Reshaping an antibody against a Domibacillus DUF2007 protein

The starting design is an antibody Fv that sits along a helix of its target, a DUF2007 domain-containing protein from Domibacillus. Every structure and binding effect here is computed, not measured.

Target: MSFESIKMLLEFMQHHRSTEIIYTFKNNNHPVAIVSLKNIGIIQIIFSQLPHEISYYHDADEAASVIDKLIN

Starting design: VH: EVQLVESGGNLVQPGGSLRLSCEVSGFTIDDYPFSWVRQAPGQGLEWLSIIVVEDFTYYAESVKDRFTISRPDSKNTLYLQMNSLRAEDTGTYFCARLGPGYILSMDVWGQGTTVTVSS VL: DIQMTQSPSSLSASVGDRVTITCQASQDIDDDVNWYQQKPGKAPKLLIYGASSLYTGVSSKFSGSGSGTHFTLTISSLQPEDIATYYCQQYYSATPSFGGGTKVEIK

Folding the sequences together gives this model.
């Protein structure tokens, strides 16, 4: 999945303001990050590697950059 | 030269199946969401489905569980698989590219392909 | 589901007239509205996105306004090439929906 596709997906999630939308990013068919919205417009990333750290982003570009490094 | 070309429209009987194709050229298909939209003869536009990424899709209630949008890897083509077709599915089917980013504006449209569901 | 109610369903106006088409949403949708033009026998074309932003290459005779539940598309000076059906479309939800359309004709 390209950086542009990751960014597009995150922007779609942010705009539609759905806290029900959850997407799991994978590398070699293994989950590496779970992405959802914490609040309207705030991207939450839960990393699959222990201890399952959680990061928050307002900026889809920044969040997409983090995910891009995990899956590419 | 951004272009979308639909194909696969045909006459089918009620209960039948049909697969529509939308061939994409002039841009990177994986970087955009796509929708199917239909128009019954003399009627308005009806949104049917969106694919954001390969496994992230939504459907209108009228076609949920009967239609499937897909975009296989390594192809410049997206598909609409239509099952359990009904007379009310008759119409012209358009594929459309959405952009930019989060805005679901259909900025590029195909010319459409016609589906007729009749005994 | 978010319903978009478009009015009028059809209108007839003279060349040079200012034409206004309205669209009302069943709930507050911020400014998440697109407007499309569809000429007979053709695919729709995007005119306006985000309620008021002119799409690239579209004539500035078209303008959009509104937020919340009430939206308008204005054609500043109607010409024969503007004979078409116009559609609003919401994208506030992940399941967009269109208005019923407004057919514009010349007297």
């Amino acid at each position: 999945m390209s950086f542009e596709s990751i960014k597009m997906l995150l922007e779609f999630m942010q705009h539609h303001r759905s806290t029900e939308i959850i997407y799991t990013f994978k590398n070699n068919n293994h989950p590496v990050a779970i992405v959802s919205l914490k609040n309207i417009g705030i991207i939450q990333i839960i990393f699959s590697q222990l201890p399952h750290e959680i990061s928050y982003y307002h900026d889809a570009d920044e969040a997409a950059s983090v995910i891009d490094k995990l899956i590419n | 030269e951004v272009q979308l070309v639909e194909s696969g429209g045909n006459l089918v009987q009620p209960g039948g199946s049909l697969r529509l194709s939308c061939e994409v050229s002039g841009f990177t298909i994986d970087d955009y969401p796509f929708s199917w939209v239909r128009q019954a003869p003399g009627q308005g536009l009806e949104w049917l489905s969106i694919i954001v990424v390969e496994d992230f899709t939504y459907y209108a209630e009228s076609v949920k569980d009967r239609f499937t949008i897909s975009r296989p890897d390594s192809k410049n083509t997206l598909y609409l698989q239509m099952n359990s077709l009904r007379a009310e599915d008759t119409g012209t089917y358009f594929c459309a590219r959405l952009g930019p980013g989060y805005i679901l504006s259909m900025d590029v449209w195909g010319q459409g392909t016609t589906v007729t569901v009749s005994s | 589901d978010i319903q978009m109610t478009q009015s009028p369903s059809s209108l007839s106006a003279s060349v040079g007239d200012r034409v206004t088409i309205t669209c009302q949403a069943s709930q507050d949708i911020d400014d998440d509205v697109n407007w499309y033009q569809q000429k007979p026998g053709k695919a729709p074309k995007l005119l306006i996105y985000g309620a008021s932003s002119l799409y690239t290459g579209v004539s500035s005779k078209f303008s959009g306004s509104g937020s919340g539940t009430h939206f308008t598309l204005t054609i500043s000076s109607l010409q024969p090439e503007d004979i078409a059906t116009y559609y609003c479309q919401q994208y506030y939800s992940a399941t967009p929906s269109f208005g019923g359309g407004t057919k514009v004709e010349i007297k």

Numbering runs sequentially along each chain. H: and L: mark heavy and light chain residues, and unprefixed residues belong to the target.

CDR-H2 covers a hydrophobic patch formed by L9, F12, I21 and Y23. CDR-H1 meets E4, S5 and M8, CDR-H3 lies against E11, F12 and H16, and the light chain reaches the polar stretch around H15 to R17. Each variant is built on the current lead and compared with it.

Problem: H:Y58 in CDR-H2 rests against F12. What does H:Y58F do to predicted binding?

Solution: It becomes stronger, and this variant takes the lead. H:F58 keeps F12 and adds I21, while L:A94 gains a backbone hydrogen bond to T19, though some contacts elsewhere fade. Removing the hydroxyl probably suits these nonpolar neighbours.

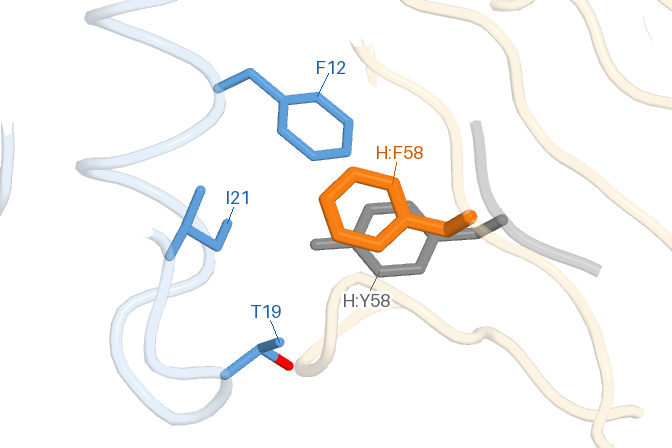
H:Y58F beside F12, T19 and I21, with the old side chain gray, the new one orange and target residues blue. Each close-up shows one of several predicted models, with close polar atoms joined by dashes; only those that persist from model to model count as bonds in the text.

Problem: H:D31 in CDR-H1 only grazes M8. Predicted gain, loss or no change from H:D31H?

Solution: Essentially no change, so the lead stays. Histidine settles against E4 and removes a negative charge near that glutamate, apparently to little benefit.

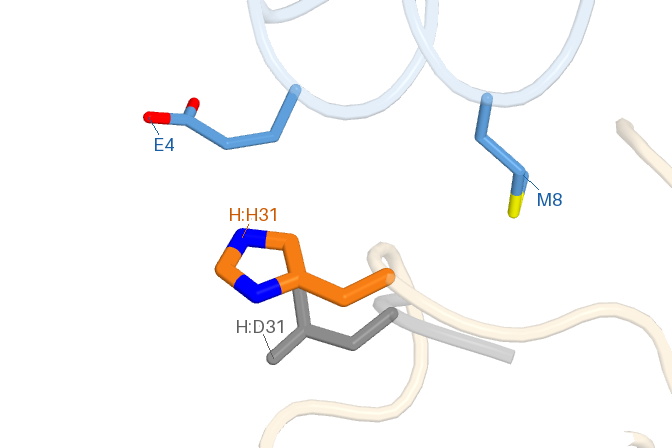
H:D31H with E4 and M8.

Problem: H:G101 in CDR-H3 has no lasting contact with the target. Is H:G101P predicted to be enhancing, neutral or detrimental?

Solution: Enhancing, and it is carried forward. Proline makes no lasting contact either, and light chain contacts with S18 and T19 slip away. The contacts do not explain the gain, though proline may stiffen the loop in a useful shape.

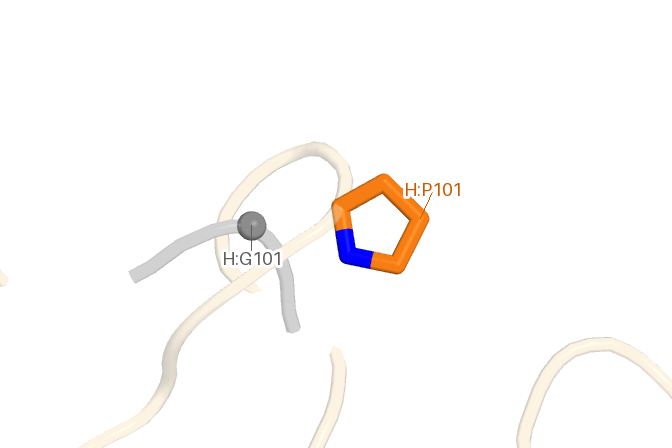
H:G101P, with no target residue close enough to draw.

Problem: H:D31 brushes E4 and M8, while H:F56 in CDR-H2 spans L9, F12, M13, I21 and Y23. Would you expect H:D31H with H:F56L to destabilise the complex?

Solution: No, the complex is predicted to be stabilised, and both mutations join the lead. H:H31 meets E4, H:L56 keeps I21, and L:Y92 gains backbone hydrogen bonds with R17 and S18. The smaller leucine may let the antibody seat better. H:D31H did little earlier, which points toward H:F56L, but leucine is never tested alone.

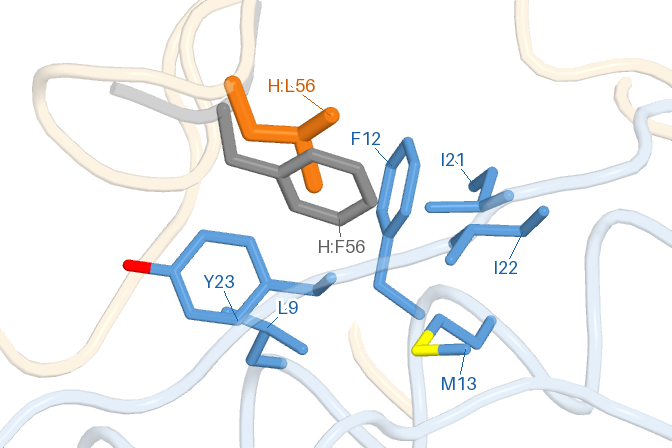
H:F56L among L9, F12, I21 and Y23.

Problem: H:Y32 in CDR-H1 grazes M8, and H:I103 in CDR-H3 lies against M8, E11 and F12. What verdict describes the predicted effect of H:Y32E with H:I103L?

Solution: Decline. H:E32 still only grazes M8, H:L103 loses E11, and light chain contacts with R17 loosen. An extra negative charge near a helix bearing E4 and E11 could be to blame, as could leucine's different shape.

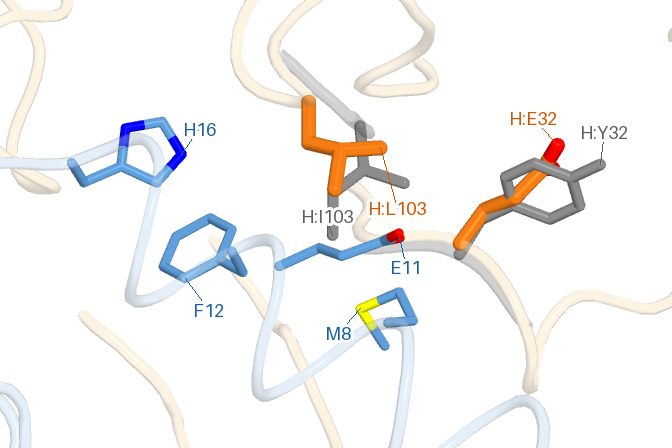
H:Y32E and H:I103L with M8, E11 and F12.

Problem: H:V53 in CDR-H2 nestles against L9 and Y23. What consequence does H:V53Y have for modelled binding?

Solution: It becomes much weaker. Tyrosine touches M1 and S5 instead, and H:L104 loses H16. The ring seems too large for the space valine fills, so it abandons the hydrophobic patch.

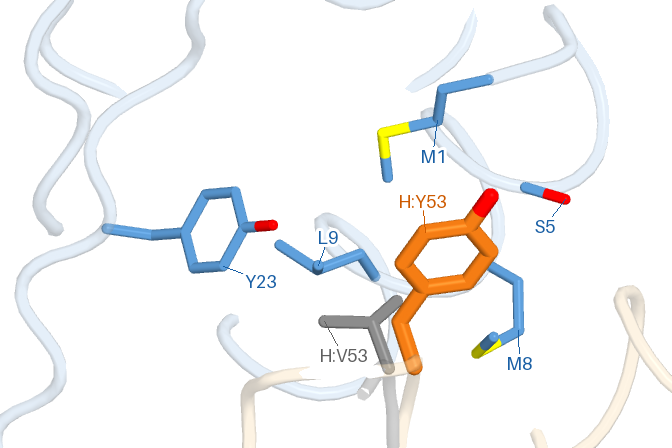
H:V53Y with M1, S5, L9 and Y23.

Problem: In CDR-H3, H:L98 skims F12 and H:L104 meets H15 and H16. In CDR-L3, L:A94 touches F12, H16 and T19, with a backbone hydrogen bond to T19. Predicted gain, loss or no change from H:L98A, H:L104F and L:A94F together?

Solution: A large loss. H:A98 falls out of contact, both new rings press on F12 and H16, and L:F94 loses T19 and its hydrogen bond. Crowding is plausible, but no single mutation can be blamed.

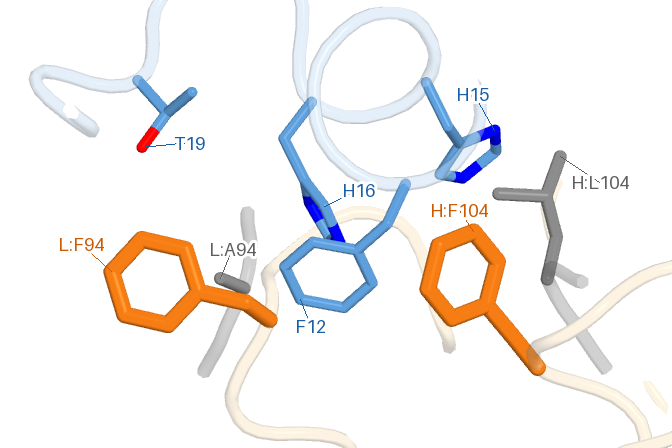
H:L104F and L:A94F around F12, H15, H16 and T19.

Problem: L:D32 in CDR-L1 forms a salt bridge with R17, and L:Y91 in CDR-L3 has a backbone hydrogen bond to H16. Is L:D32T with L:Y91L enhancing, neutral or detrimental for predicted affinity?

Solution: Neutral, and neither is kept. The salt bridge disappears, while L:L91 retains the hydrogen bond and leans on H16. Either the bridge is worth little, as is common for exposed ones, or the leucine compensates.

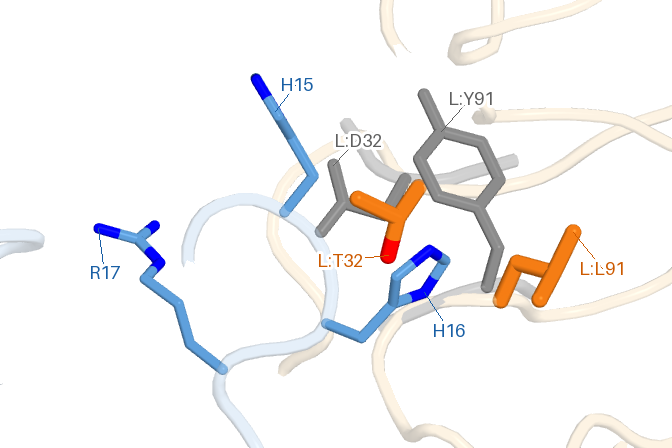
L:D32T and L:Y91L with H15, H16 and R17.

Problem: In CDR-H3, H:L98 skims F12 and H:Y102 rests on H15. Would you expect H:L98Y with H:Y102G to destabilise the complex?

Solution: No, predicted stability stays about the same, and the lead is unchanged. Neither new residue holds on to the target, though H:F58 picks up T19. The ring against H15 appears dispensable in this pairing.

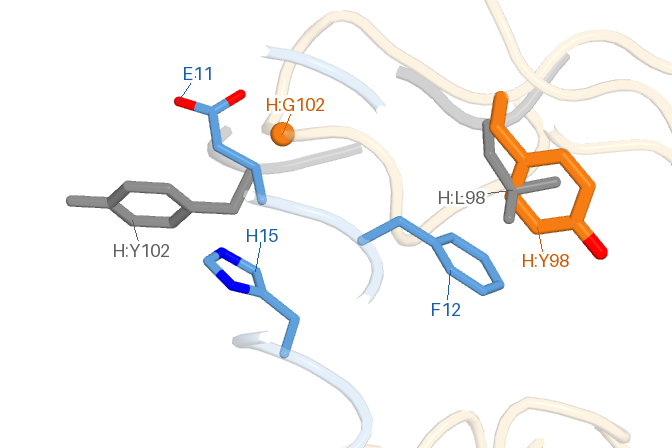
H:L98Y and H:Y102G with E11, F12 and H15.

Problem: H:P33 in CDR-H1 sits against M8 and F12, H:I103 touches those and E11, and L:D32 pairs with R17. What is predicted for H:P33Y, H:I103V and L:D32T together?

Solution: Decline. H:Y33 keeps M8 and F12 and hydrogen bonds to their backbone, but H:V103 shifts to H15 and L:T32 only brushes R17. H:D30 loses its bond to S5, H:V52 loses M8 and H:V53 loses Y23. The bulky tyrosine may dislodge its neighbours, although the three effects cannot be separated.

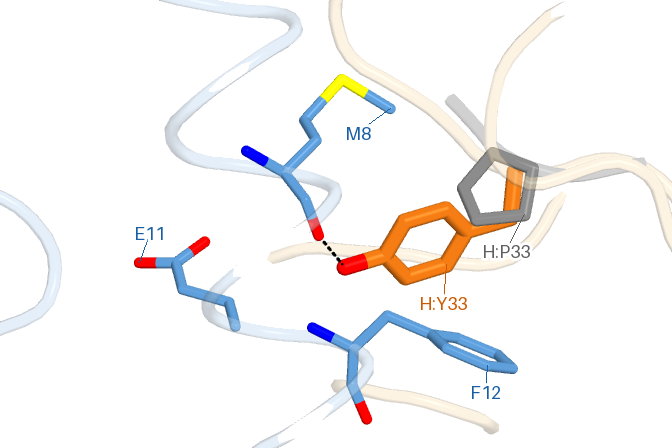
H:P33Y with M8, E11 and F12.

Problem: H:I103 lies against M8, E11 and F12. In CDR-L3, L:Y92 touches R17 and S18 and bonds with them backbone to backbone, while L:S93 has a backbone hydrogen bond to H16. What do H:I103G, L:Y92H and L:S93L do to predicted binding?

Solution: It becomes stronger, and all three enter the lead. H:G103 only skims F12, L:H92 hydrogen bonds to S18, and L:L93 rests against that serine. The salt bridge to R17 is lost. Removing bulk from CDR-H3 may let CDR-L3 settle differently, but the credit belongs to the set.

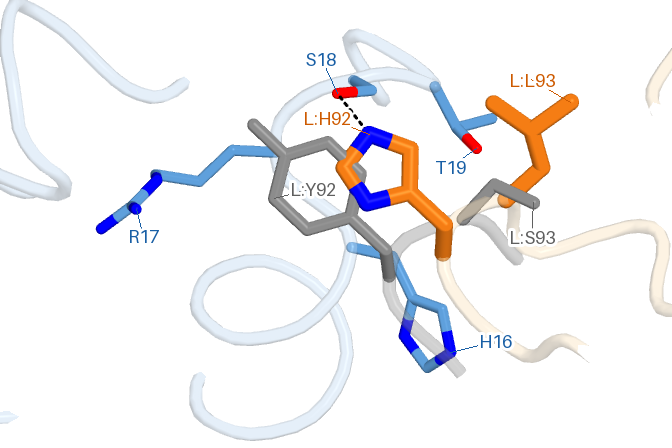
L:Y92H and L:S93L beside H16, R17, S18 and T19.

Problem: L:H92 hydrogen bonds to S18. Predicted gain, loss or no change from the reversion L:H92Y?

Solution: No appreciable change, so histidine stays. Tyrosine also bonds to S18 and rests against it. Either polar ring seems to serve, suggesting that the previous gain owes more to the other two mutations.

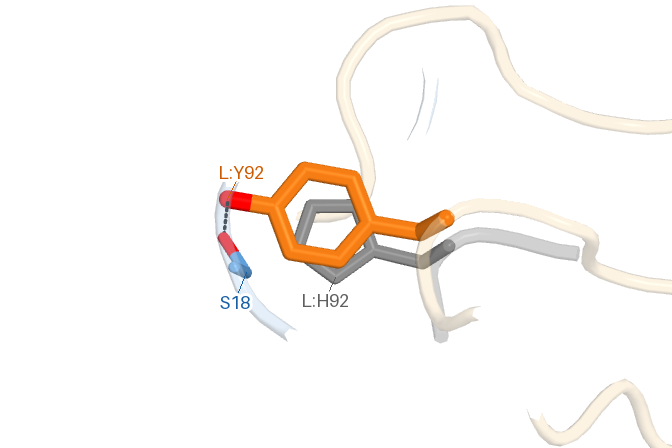
L:H92Y beside S18.

Problem: In CDR-H2, H:I50 grazes F12, H:D55 touches and hydrogen bonds to Y23, and H:F58 covers F12 and I21. Is the combination of H:I50Q, H:D55P and H:F58P predicted to be enhancing, neutral or detrimental?

Solution: Strongly detrimental. The variant cannot be placed reliably on the target, so its contacts are unknown. Two prolines could distort the loop while removing both an aromatic ring and a hydrogen bond partner.

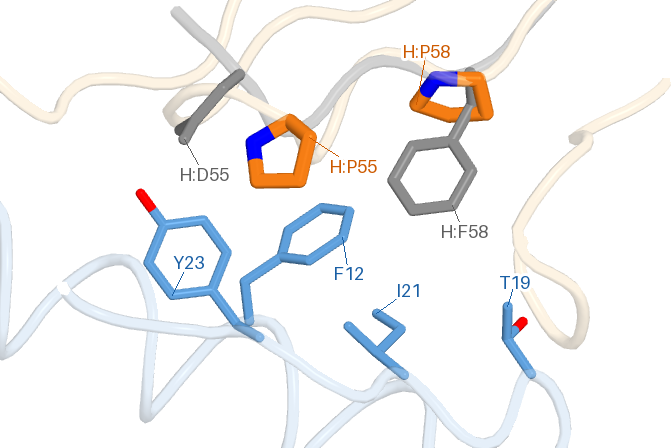
H:D55P and H:F58P laid onto the earlier design's pose, with F12, T19, I21 and Y23.

Problem: H:V52 in CDR-H2 fits against M8, L9 and F12, and H:F58 covers F12 and I21. Would you expect H:V52L with H:F58S to destabilise the complex?

Solution: Yes, it is predicted to be severely destabilised, and no trustworthy binding arrangement emerges. Serine presumably leaves the hydrophobic patch uncovered, and leucine may be too long for valine's niche. Either could be responsible.

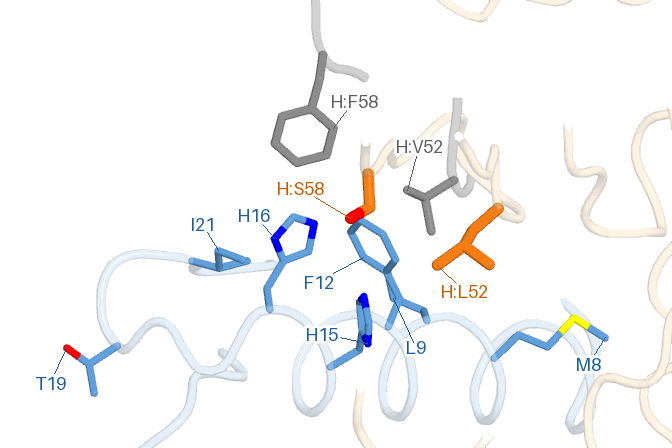
H:V52L and H:F58S with M8, L9, F12 and I21.

Problem: L:T95 in CDR-L3 makes no persistent target contact. What verdict describes the predicted effect of L:T95Y?

Solution: Decline. Tyrosine also stays off the target, yet the hydrogen bonds from L:Y91 to H16, L:H92 to S18 and L:A94 to T19 vanish. L:D31 and L:D32 gain salt bridges to R17, apparently without making up the difference. The larger side chain probably reshapes the loop.

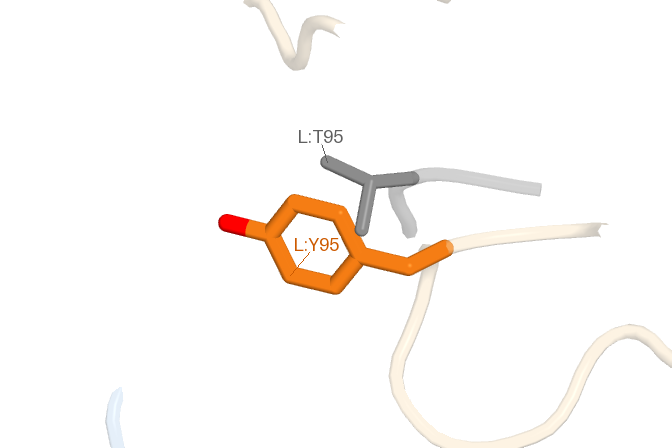
L:T95Y, with no target residue near enough to draw.

Problem: H:Y32 grazes M8, H:D55 touches and hydrogen bonds to Y23, and L:L93 rests against S18. What consequence do H:Y32F, H:D55Y and L:L93F have for modelled binding?

Solution: It becomes weaker. The phenylalanines keep much the same contacts as their predecessors, but H:Y55 only brushes Y23. The lost hydrogen bond is the likeliest cause, though it is not isolated.

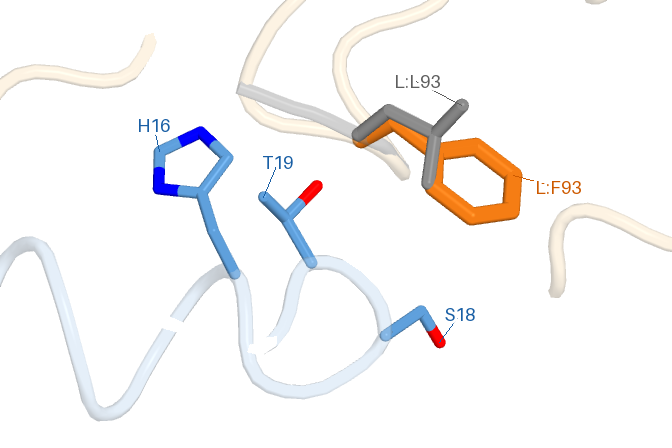
L:L93F with H16, S18 and T19.

Problem: L:P96 in CDR-L3 has no consistent contact with the target. Predicted gain, loss or no change from L:P96E?

Solution: No real change, and it is not adopted. Glutamate just reaches H16, probably too lightly to matter. H:F58 gains T19, while H:P33 loses F12 and H:V53 loses L9.

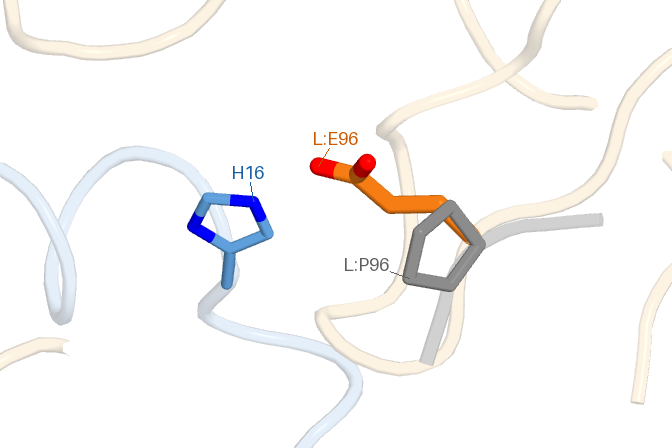
L:P96E near H16.

Problem: H:I50 grazes F12. Is H:I50T enhancing, neutral or detrimental for predicted affinity?

Solution: Neutral, so isoleucine remains. The smaller, more polar threonine drops the contact, which suggests that it contributes little.

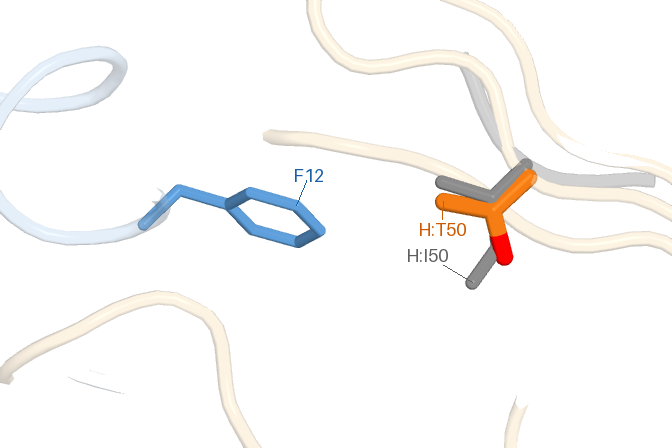
H:I50T near F12.

The best design overall carries H:D31H, H:F56L, H:Y58F, H:G101P, H:I103G, L:Y92H and L:S93L. It is predicted to bind far better than the start, with a confidently modelled interface.

Final design: VH: EVQLVESGGNLVQPGGSLRLSCEVSGFTIDHYPFSWVRQAPGQGLEWLSIIVVEDLTFYAESVKDRFTISRPDSKNTLYLQMNSLRAEDTGTYFCARLGPPYGLSMDVWGQGTTVTVSS VL: DIQMTQSPSSLSASVGDRVTITCQASQDIDDDVNWYQQKPGKAPKLLIYGASSLYTGVSSKFSGSGSGTHFTLTISSLQPEDIATYYCQQYHLATPSFGGGTKVEIK

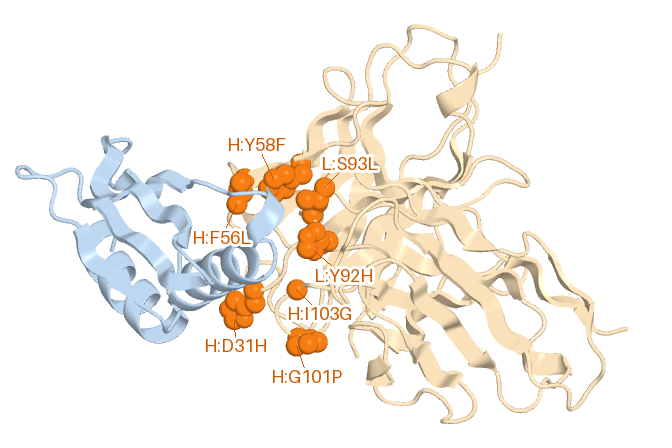
The final complex, with the target pale blue, the binder pale orange and side chains that differ from the start as orange spheres.

The predictions favor a close, nonpolar fit over M8, L9, F12, I21 and Y23. That means compact side chains at H:P33, H:V52 and H:V53, leucine at H:56 and phenylalanine at H:58. Polar contacts frame this patch: H:D55 bonds to Y23, H:D30 to S5, and CDR-L3 to H16, S18 and T19, with a polar ring at L:92 and a small L:A94. In CDR-H3, they favor proline at H:101 and, alongside the CDR-L3 changes, glycine at H:103. Salt bridges to R17 appear optional.

The predictions disfavor tyrosine at H:53 or L:95 and, on the evidence of combined mutations, extra bulk around F12, prolines in CDR-H2, and loss of H:D55 or the ring at H:58.